Client: The target is a response regulator transcription factor from Alteromonadaceae, possibly just one domain of it.

Target sequence: MRILLVDDDPTIIEVFEMHIQHYYKDCFICSATNGIEALEMCRDNTFDLVLTDGKMPKMDGVELSKELKEINYSGVIILLTGYHEMNDGSNLEEFGIAKVLLKPVKLEDVRACIDLVRDKLSSNRQN

Starting nanobody, numbered sequentially along the chain: EVQLVESGGGVVQPGGSLRLSCVASRIILSDYWIAWYRQTPGNQRDWLATILEDGSIYYADSVKGRFTVSRDNAKNTVYLQMNSLRPEDTALYYCRDLWFDYWGQGTLVTVSS

Consultant: All structures here are computer models, and the effects on binding are predicted from them rather than measured.

Client: The first mutant has methionine in place of the binder's Asp54, which rests against the target's Leu107 from CDR2. Is it a stronger or weaker binder?

Consultant: Much weaker, by prediction. Methionine keeps Leu107 and reaches the target's His19, but the added contact apparently cannot make up for losing a short, charged side chain.

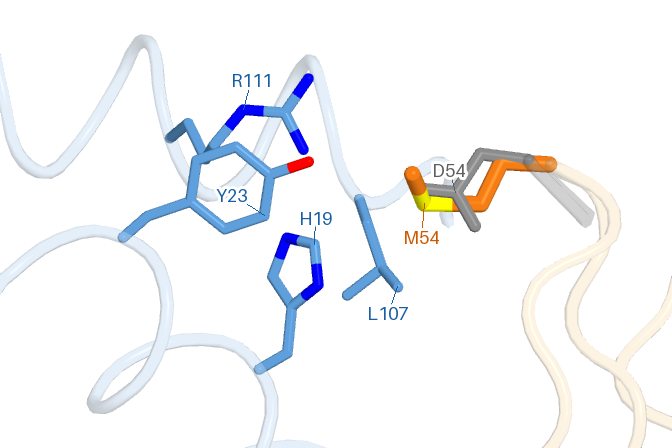
Methionine in place of Asp54 near target His19 and Leu107, with the old side chain gray, the new one orange and target residues blue. Here and below, any dashes link polar atoms that lie close in one sampled model; the text follows the consensus of the predictions, so the two can differ.

Client: Would glutamate in place of that same Asp54 compromise the hold?

Consultant: Yes, the predicted hold loosens. Glutamate still meets Leu107, and binder Trp33 gains target Ile12, but binder Tyr58 stops packing against His19. The charge is unchanged, so length may matter too.

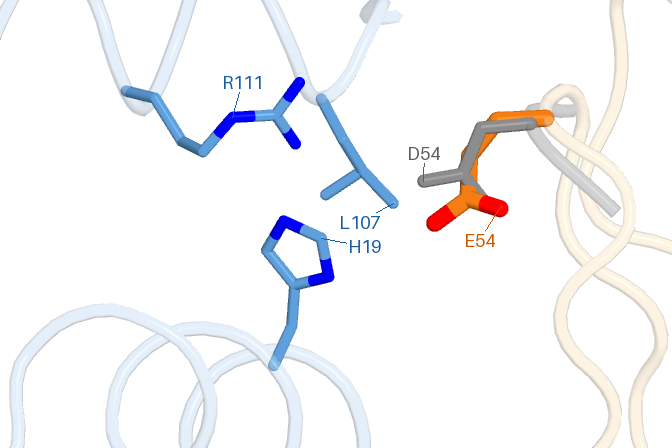
Glutamate in place of Asp54, with target His19, Leu107 and Arg111.

Client: Next come valine in place of Leu52, which touches target Val15, His19 and Leu107, and tyrosine in place of CDR3's Leu98, which touches target Thr11 and Ile12. True or false: these favor binding.

Consultant: False; they are predicted to disfavor it. Tyrosine keeps both partners and hydrogen-bonds to Thr11, while valine retains only Leu107. Lost packing may outweigh the new bond, though neither substitution can be blamed individually.

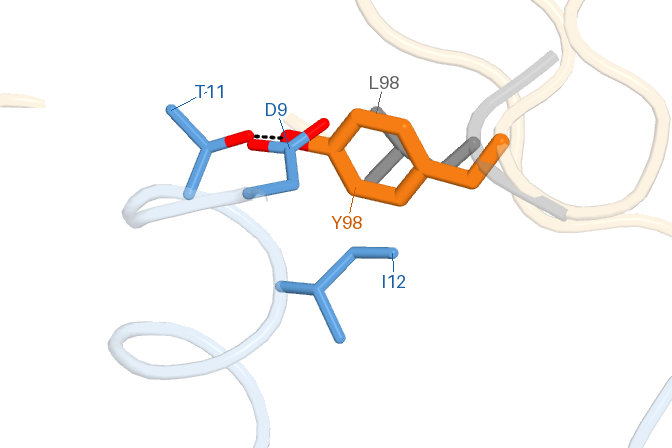
Tyrosine in place of Leu98, with target Asp9, Thr11 and Ile12.

Client: Take glutamate in place of Asp54 again, with asparagine in place of Tyr58. That tyrosine lies against target Val15, Met18 and His19, hydrogen-bonding to the histidine. Stronger or weaker than the parent?

Consultant: Weaker, in the model. Asparagine touches only Met18, and glutamate just grazes His19 and Leu107. A small amide probably cannot cover the helix as the ring does, but glutamate is unfavorable even alone.

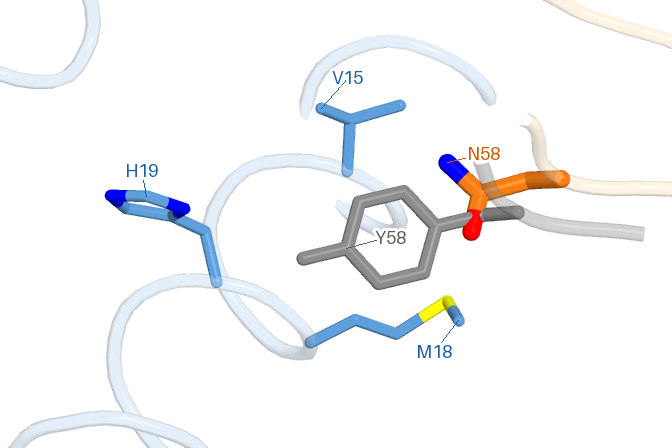
Asparagine in place of Tyr58, with target Val15, Met18 and His19.

Client: What about arginine in place of Tyr58, with serine in place of Arg96, whose salt bridge ties CDR3 to target Asp9? Would the hold suffer?

Consultant: Yes, it is expected to. The binder shifts, Arg58 lands on target His22, and Ser96 has no lasting partner. Binder Trp33 and Leu52 leave Val15, and framework Tyr37 loses its hydrogen bond to Thr11. Removing two polar anchors together may let the pose slide.

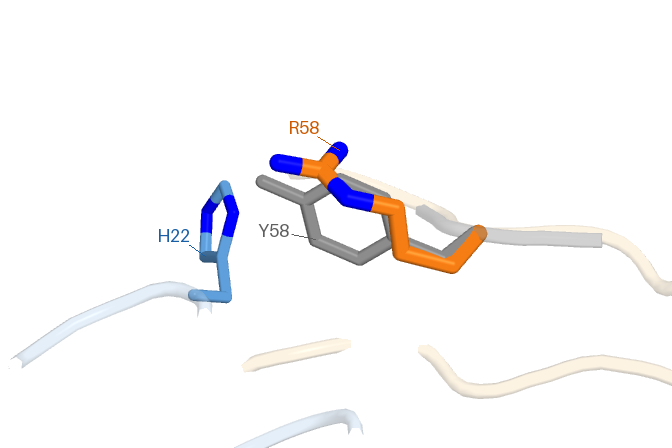
Arginine in place of Tyr58 near target His22, with the old binder laid onto the new pose.

Client: Now arginine in place of CDR1's Tyr32, which touches target Pro104, and isoleucine in place of Glu53, which touches target Lys106 and Leu107 and hydrogen-bonds to the latter's backbone. True or false: binding benefits.

Consultant: True, as predicted, and this mutant becomes the parent. Arg32 makes no persistent contact, Ile53 settles against Pro104, and binder Trp33 gains a hydrogen bond to the backbone of target Val105. Better seating against that loop may explain the gain, which belongs to the pair.

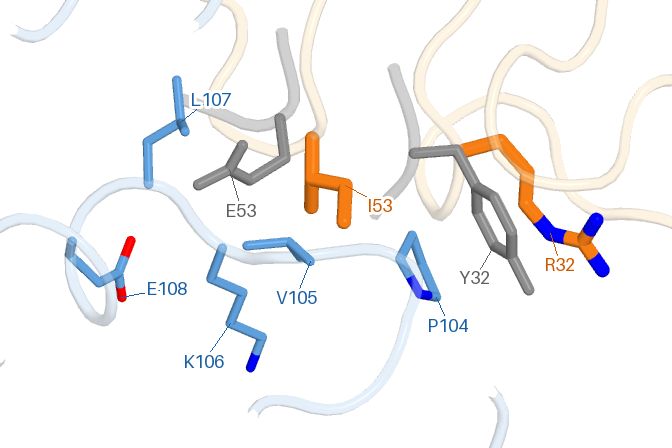
Isoleucine in place of Glu53 and arginine in place of Tyr32, beside the target stretch from Pro104 to Glu108.

Client: Consider methionine in place of both Trp33 and Trp99. Besides that bond, Trp33 touches target Ile12, Val15, Phe16 and Leu107. Trp99, in CDR3, sits among target Ile12, Phe16, Leu80, Lys103, Pro104 and Val105. Stronger or weaker?

Consultant: Far weaker, by prediction. The model cannot place this binder reliably, so new contacts are unknown. Flexible methionines are probably poor replacements for broad, rigid rings on this largely hydrophobic surface.

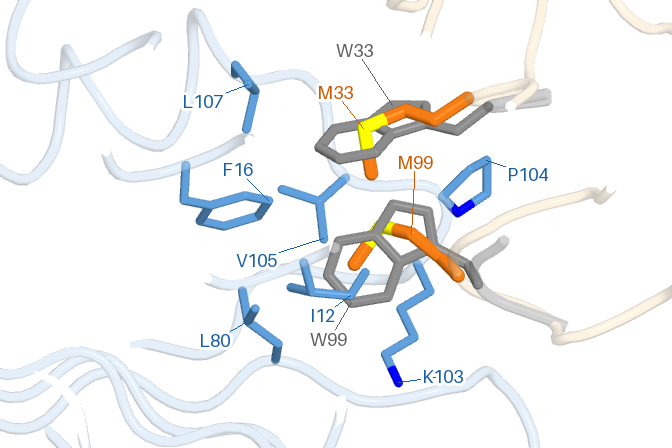
Methionine in place of Trp33 and Trp99, with target Ile12, Phe16, Leu80, Pro104 and Leu107.

Client: Would phenylalanine in place of Trp99 alone, in that same pocket, compromise the hold?

Consultant: Yes, the computed hold weakens. Phenylalanine keeps Ile12, Lys103, Pro104 and Val105 but misses Phe16 and Leu80. Being aromatic seems insufficient without tryptophan's reach.

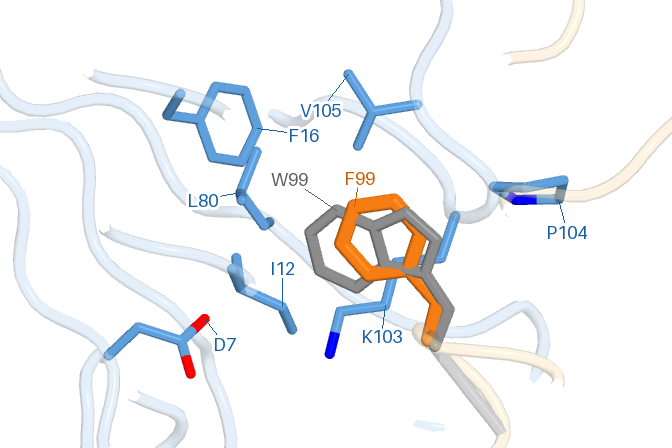
Phenylalanine in place of Trp99, with target Ile12, Phe16, Leu80 and Lys103 to Val105.

Client: Next is valine in place of both Leu52, which now touches only target Leu107, and Ile53, which touches Pro104. True or false: this favors binding.

Consultant: True in the predictions, making this the new parent. Val52 keeps Leu107, Val53 has no stable contact, and binder Tyr58 now reaches Leu107. Trimming CDR2 may let that ring settle closer. Valine at 52 also appears in the earlier weaker pair, so its effect may depend on its company.

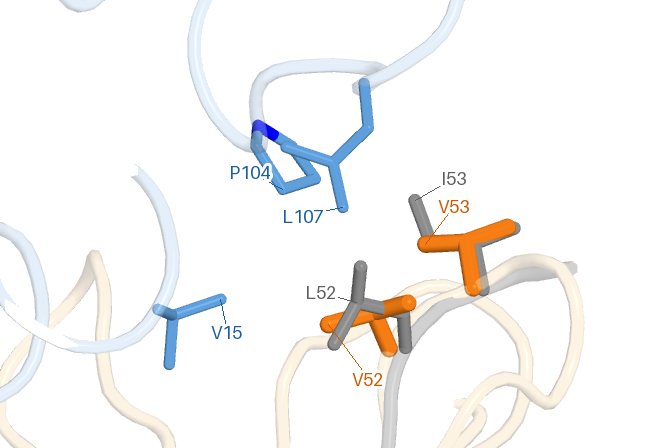
Valine in place of Leu52 and Ile53, with target Val15, Pro104 and Leu107.

Client: Try phenylalanine in place of Trp33, which covers target Val15, Phe16 and Leu107 and bonds to Val105, plus tyrosine in place of Phe100, which touches target Lys103 and Pro104. Stronger or weaker?

Consultant: Much weaker, as modelled. Phe33 touches only Pro104 and Leu107, and lacks the ring nitrogen needed for the backbone bond. Tyr100 keeps just Pro104, and binder Trp99 loses Leu80. The aromatic cluster seems disturbed, though either substitution could contribute.

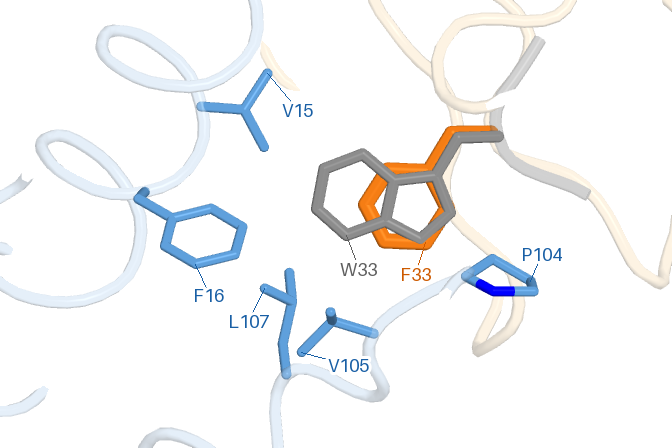
Phenylalanine in place of Trp33, with target Val15, Phe16, Pro104, Val105 and Leu107.

Client: Would valine in place of CDR2's Thr50, which rests on target Val15, compromise the hold?

Consultant: Unlikely; the hold is predicted to tighten, and this becomes the parent. Valine keeps the contact, and framework Trp47 gains a hydrogen bond to target Glu14. Exchanging a hydroxyl for a methyl preserves the shape and probably suits the nonpolar Val15 better.

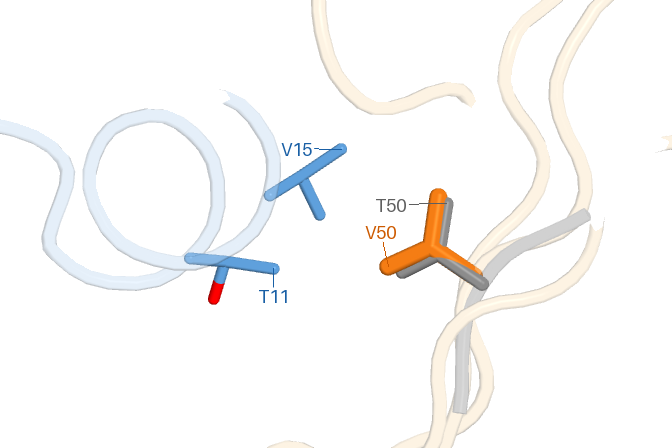
Valine in place of Thr50, with target Thr11 and Val15.

Client: Now phenylalanine in place of CDR1's Asp31, which only brushes target Pro104, and leucine in place of the pocket-filling Trp99. True or false: these favor binding.

Consultant: False; predicted binding drops sharply. Phe31 still only brushes Pro104. Leu99 loses target Phe16, Leu80 and Val105, and Trp47's bond to Glu14 disappears. An underfilled pocket is the likely cause, consistent with phenylalanine at 99.

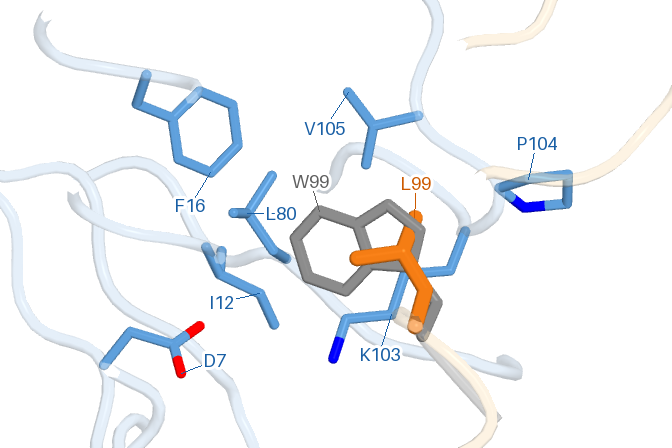
Leucine in place of Trp99, with target Ile12, Phe16, Leu80 and Lys103 to Val105.

Client: What of valine in place of Trp99, with phenylalanine in place of Leu98, still against target Thr11 and Ile12? Stronger or weaker?

Consultant: Far weaker, the model suggests. Phe98 keeps those partners, but Val99 touches only Pro104, and binder Phe100 loses Lys103 and Pro104. Tryptophan may both fill the pocket and position its neighbor, although this pair cannot prove it.

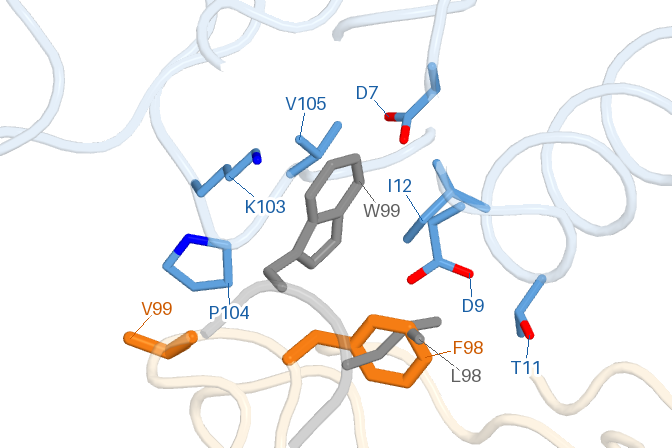
Valine in place of Trp99 and phenylalanine in place of Leu98, with target Thr11, Ile12 and Lys103 to Val105.

Client: Suppose phenylalanine in place of Leu98 comes with arginine in place of Tyr58, which spans target Val15, Met18, His19 and Leu107. Would the hold suffer?

Consultant: Yes, severely, by prediction. Arg58 keeps Met18 and forms a salt bridge with target Glu14, and Phe98 adds Asp9. However, position 58 loses Val15, His19 and Leu107, and the bonds from binder Trp33 to Val105 and Trp47 to Glu14 vanish. A new salt bridge apparently cannot repay those losses.

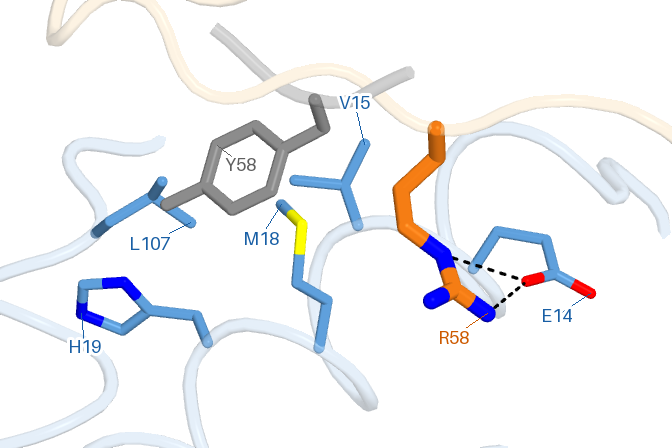
Arginine in place of Tyr58, with target Glu14, Val15, Met18, His19 and Leu107.

Client: Take tryptophan in place of Arg32, which has no regular target partner. True or false: it favors binding.

Consultant: False; it is expected to disfavor it. Tryptophan scarcely reaches target Pro104, while binder Phe100 loses that proline. A bulky ring here may disturb neighboring packing.

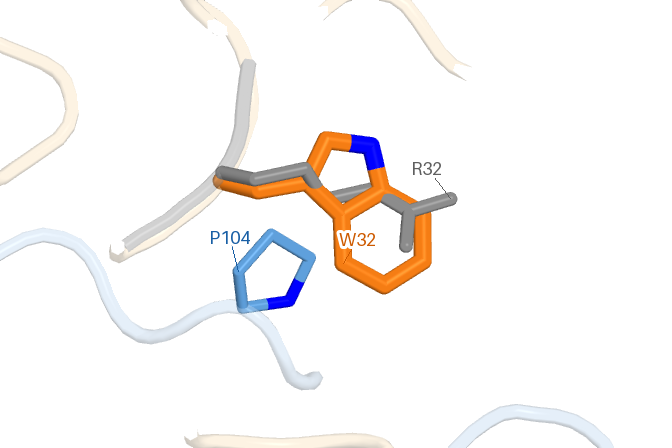
Tryptophan in place of Arg32, with target Pro104.

Client: And alanine in place of CDR1's Ser30, which also lacks a steady target contact? Stronger or weaker?

Consultant: Neither; predicted binding is about the same, so the parent stays. Alanine also makes no lasting contact, which probably explains the indifference.

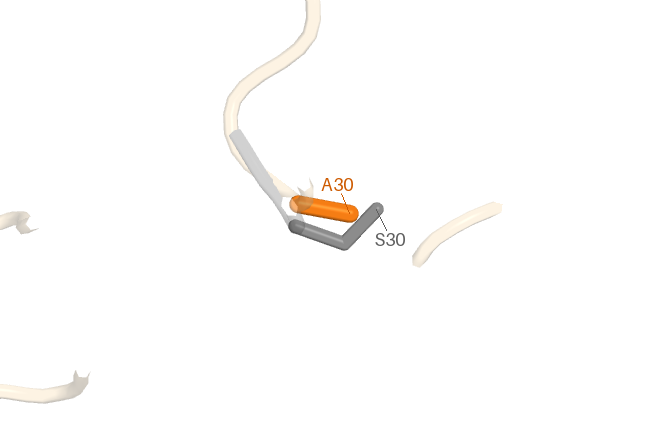
Alanine in place of Ser30, with no target residue close enough to draw.

Client: Which design comes out best?

Consultant: The one with arginine in place of Tyr32 and valine in place of Thr50, Leu52 and Glu53. It has a confidently modelled interface and is predicted to bind far better than the start.

Final sequence: EVQLVESGGGVVQPGGSLRLSCVASRIILSDRWIAWYRQTPGNQRDWLAVIVVDGSIYYADSVKGRFTVSRDNAKNTVYLQMNSLRPEDTALYYCRDLWFDYWGQGTLVTVSS

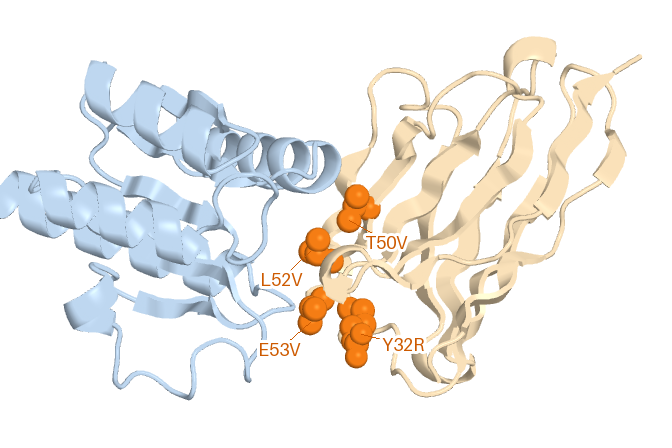
The final complex, with the target pale blue, the binder pale orange and side chains that differ from the start as orange spheres.

Client: What does this target want from a binder?

Consultant: The predictions favor large aromatics on its hydrophobic face. Binder Trp99 fills the pocket reaching target Phe16 and Leu80, Trp33 covers Val15, Phe16 and Leu107 while bonding to Val105's backbone, and Tyr58 lies along the helix, bonding to His19.

Around them, the models favor compact valines at binder positions 50, 52 and 53, and a short aspartate at 54. The binder's Leu98 and Phe100 complete the packing, while its Arg96, Tyr37 and Trp47 make polar links to target Asp9, Thr11 and Glu14, respectively.

They disfavor shrinking Trp99, lengthening Asp54 and putting tryptophan at 32. Replacing Trp33, Tyr58, Arg96, Leu98 or Phe100 also looks risky, though those changes appear only in pairs.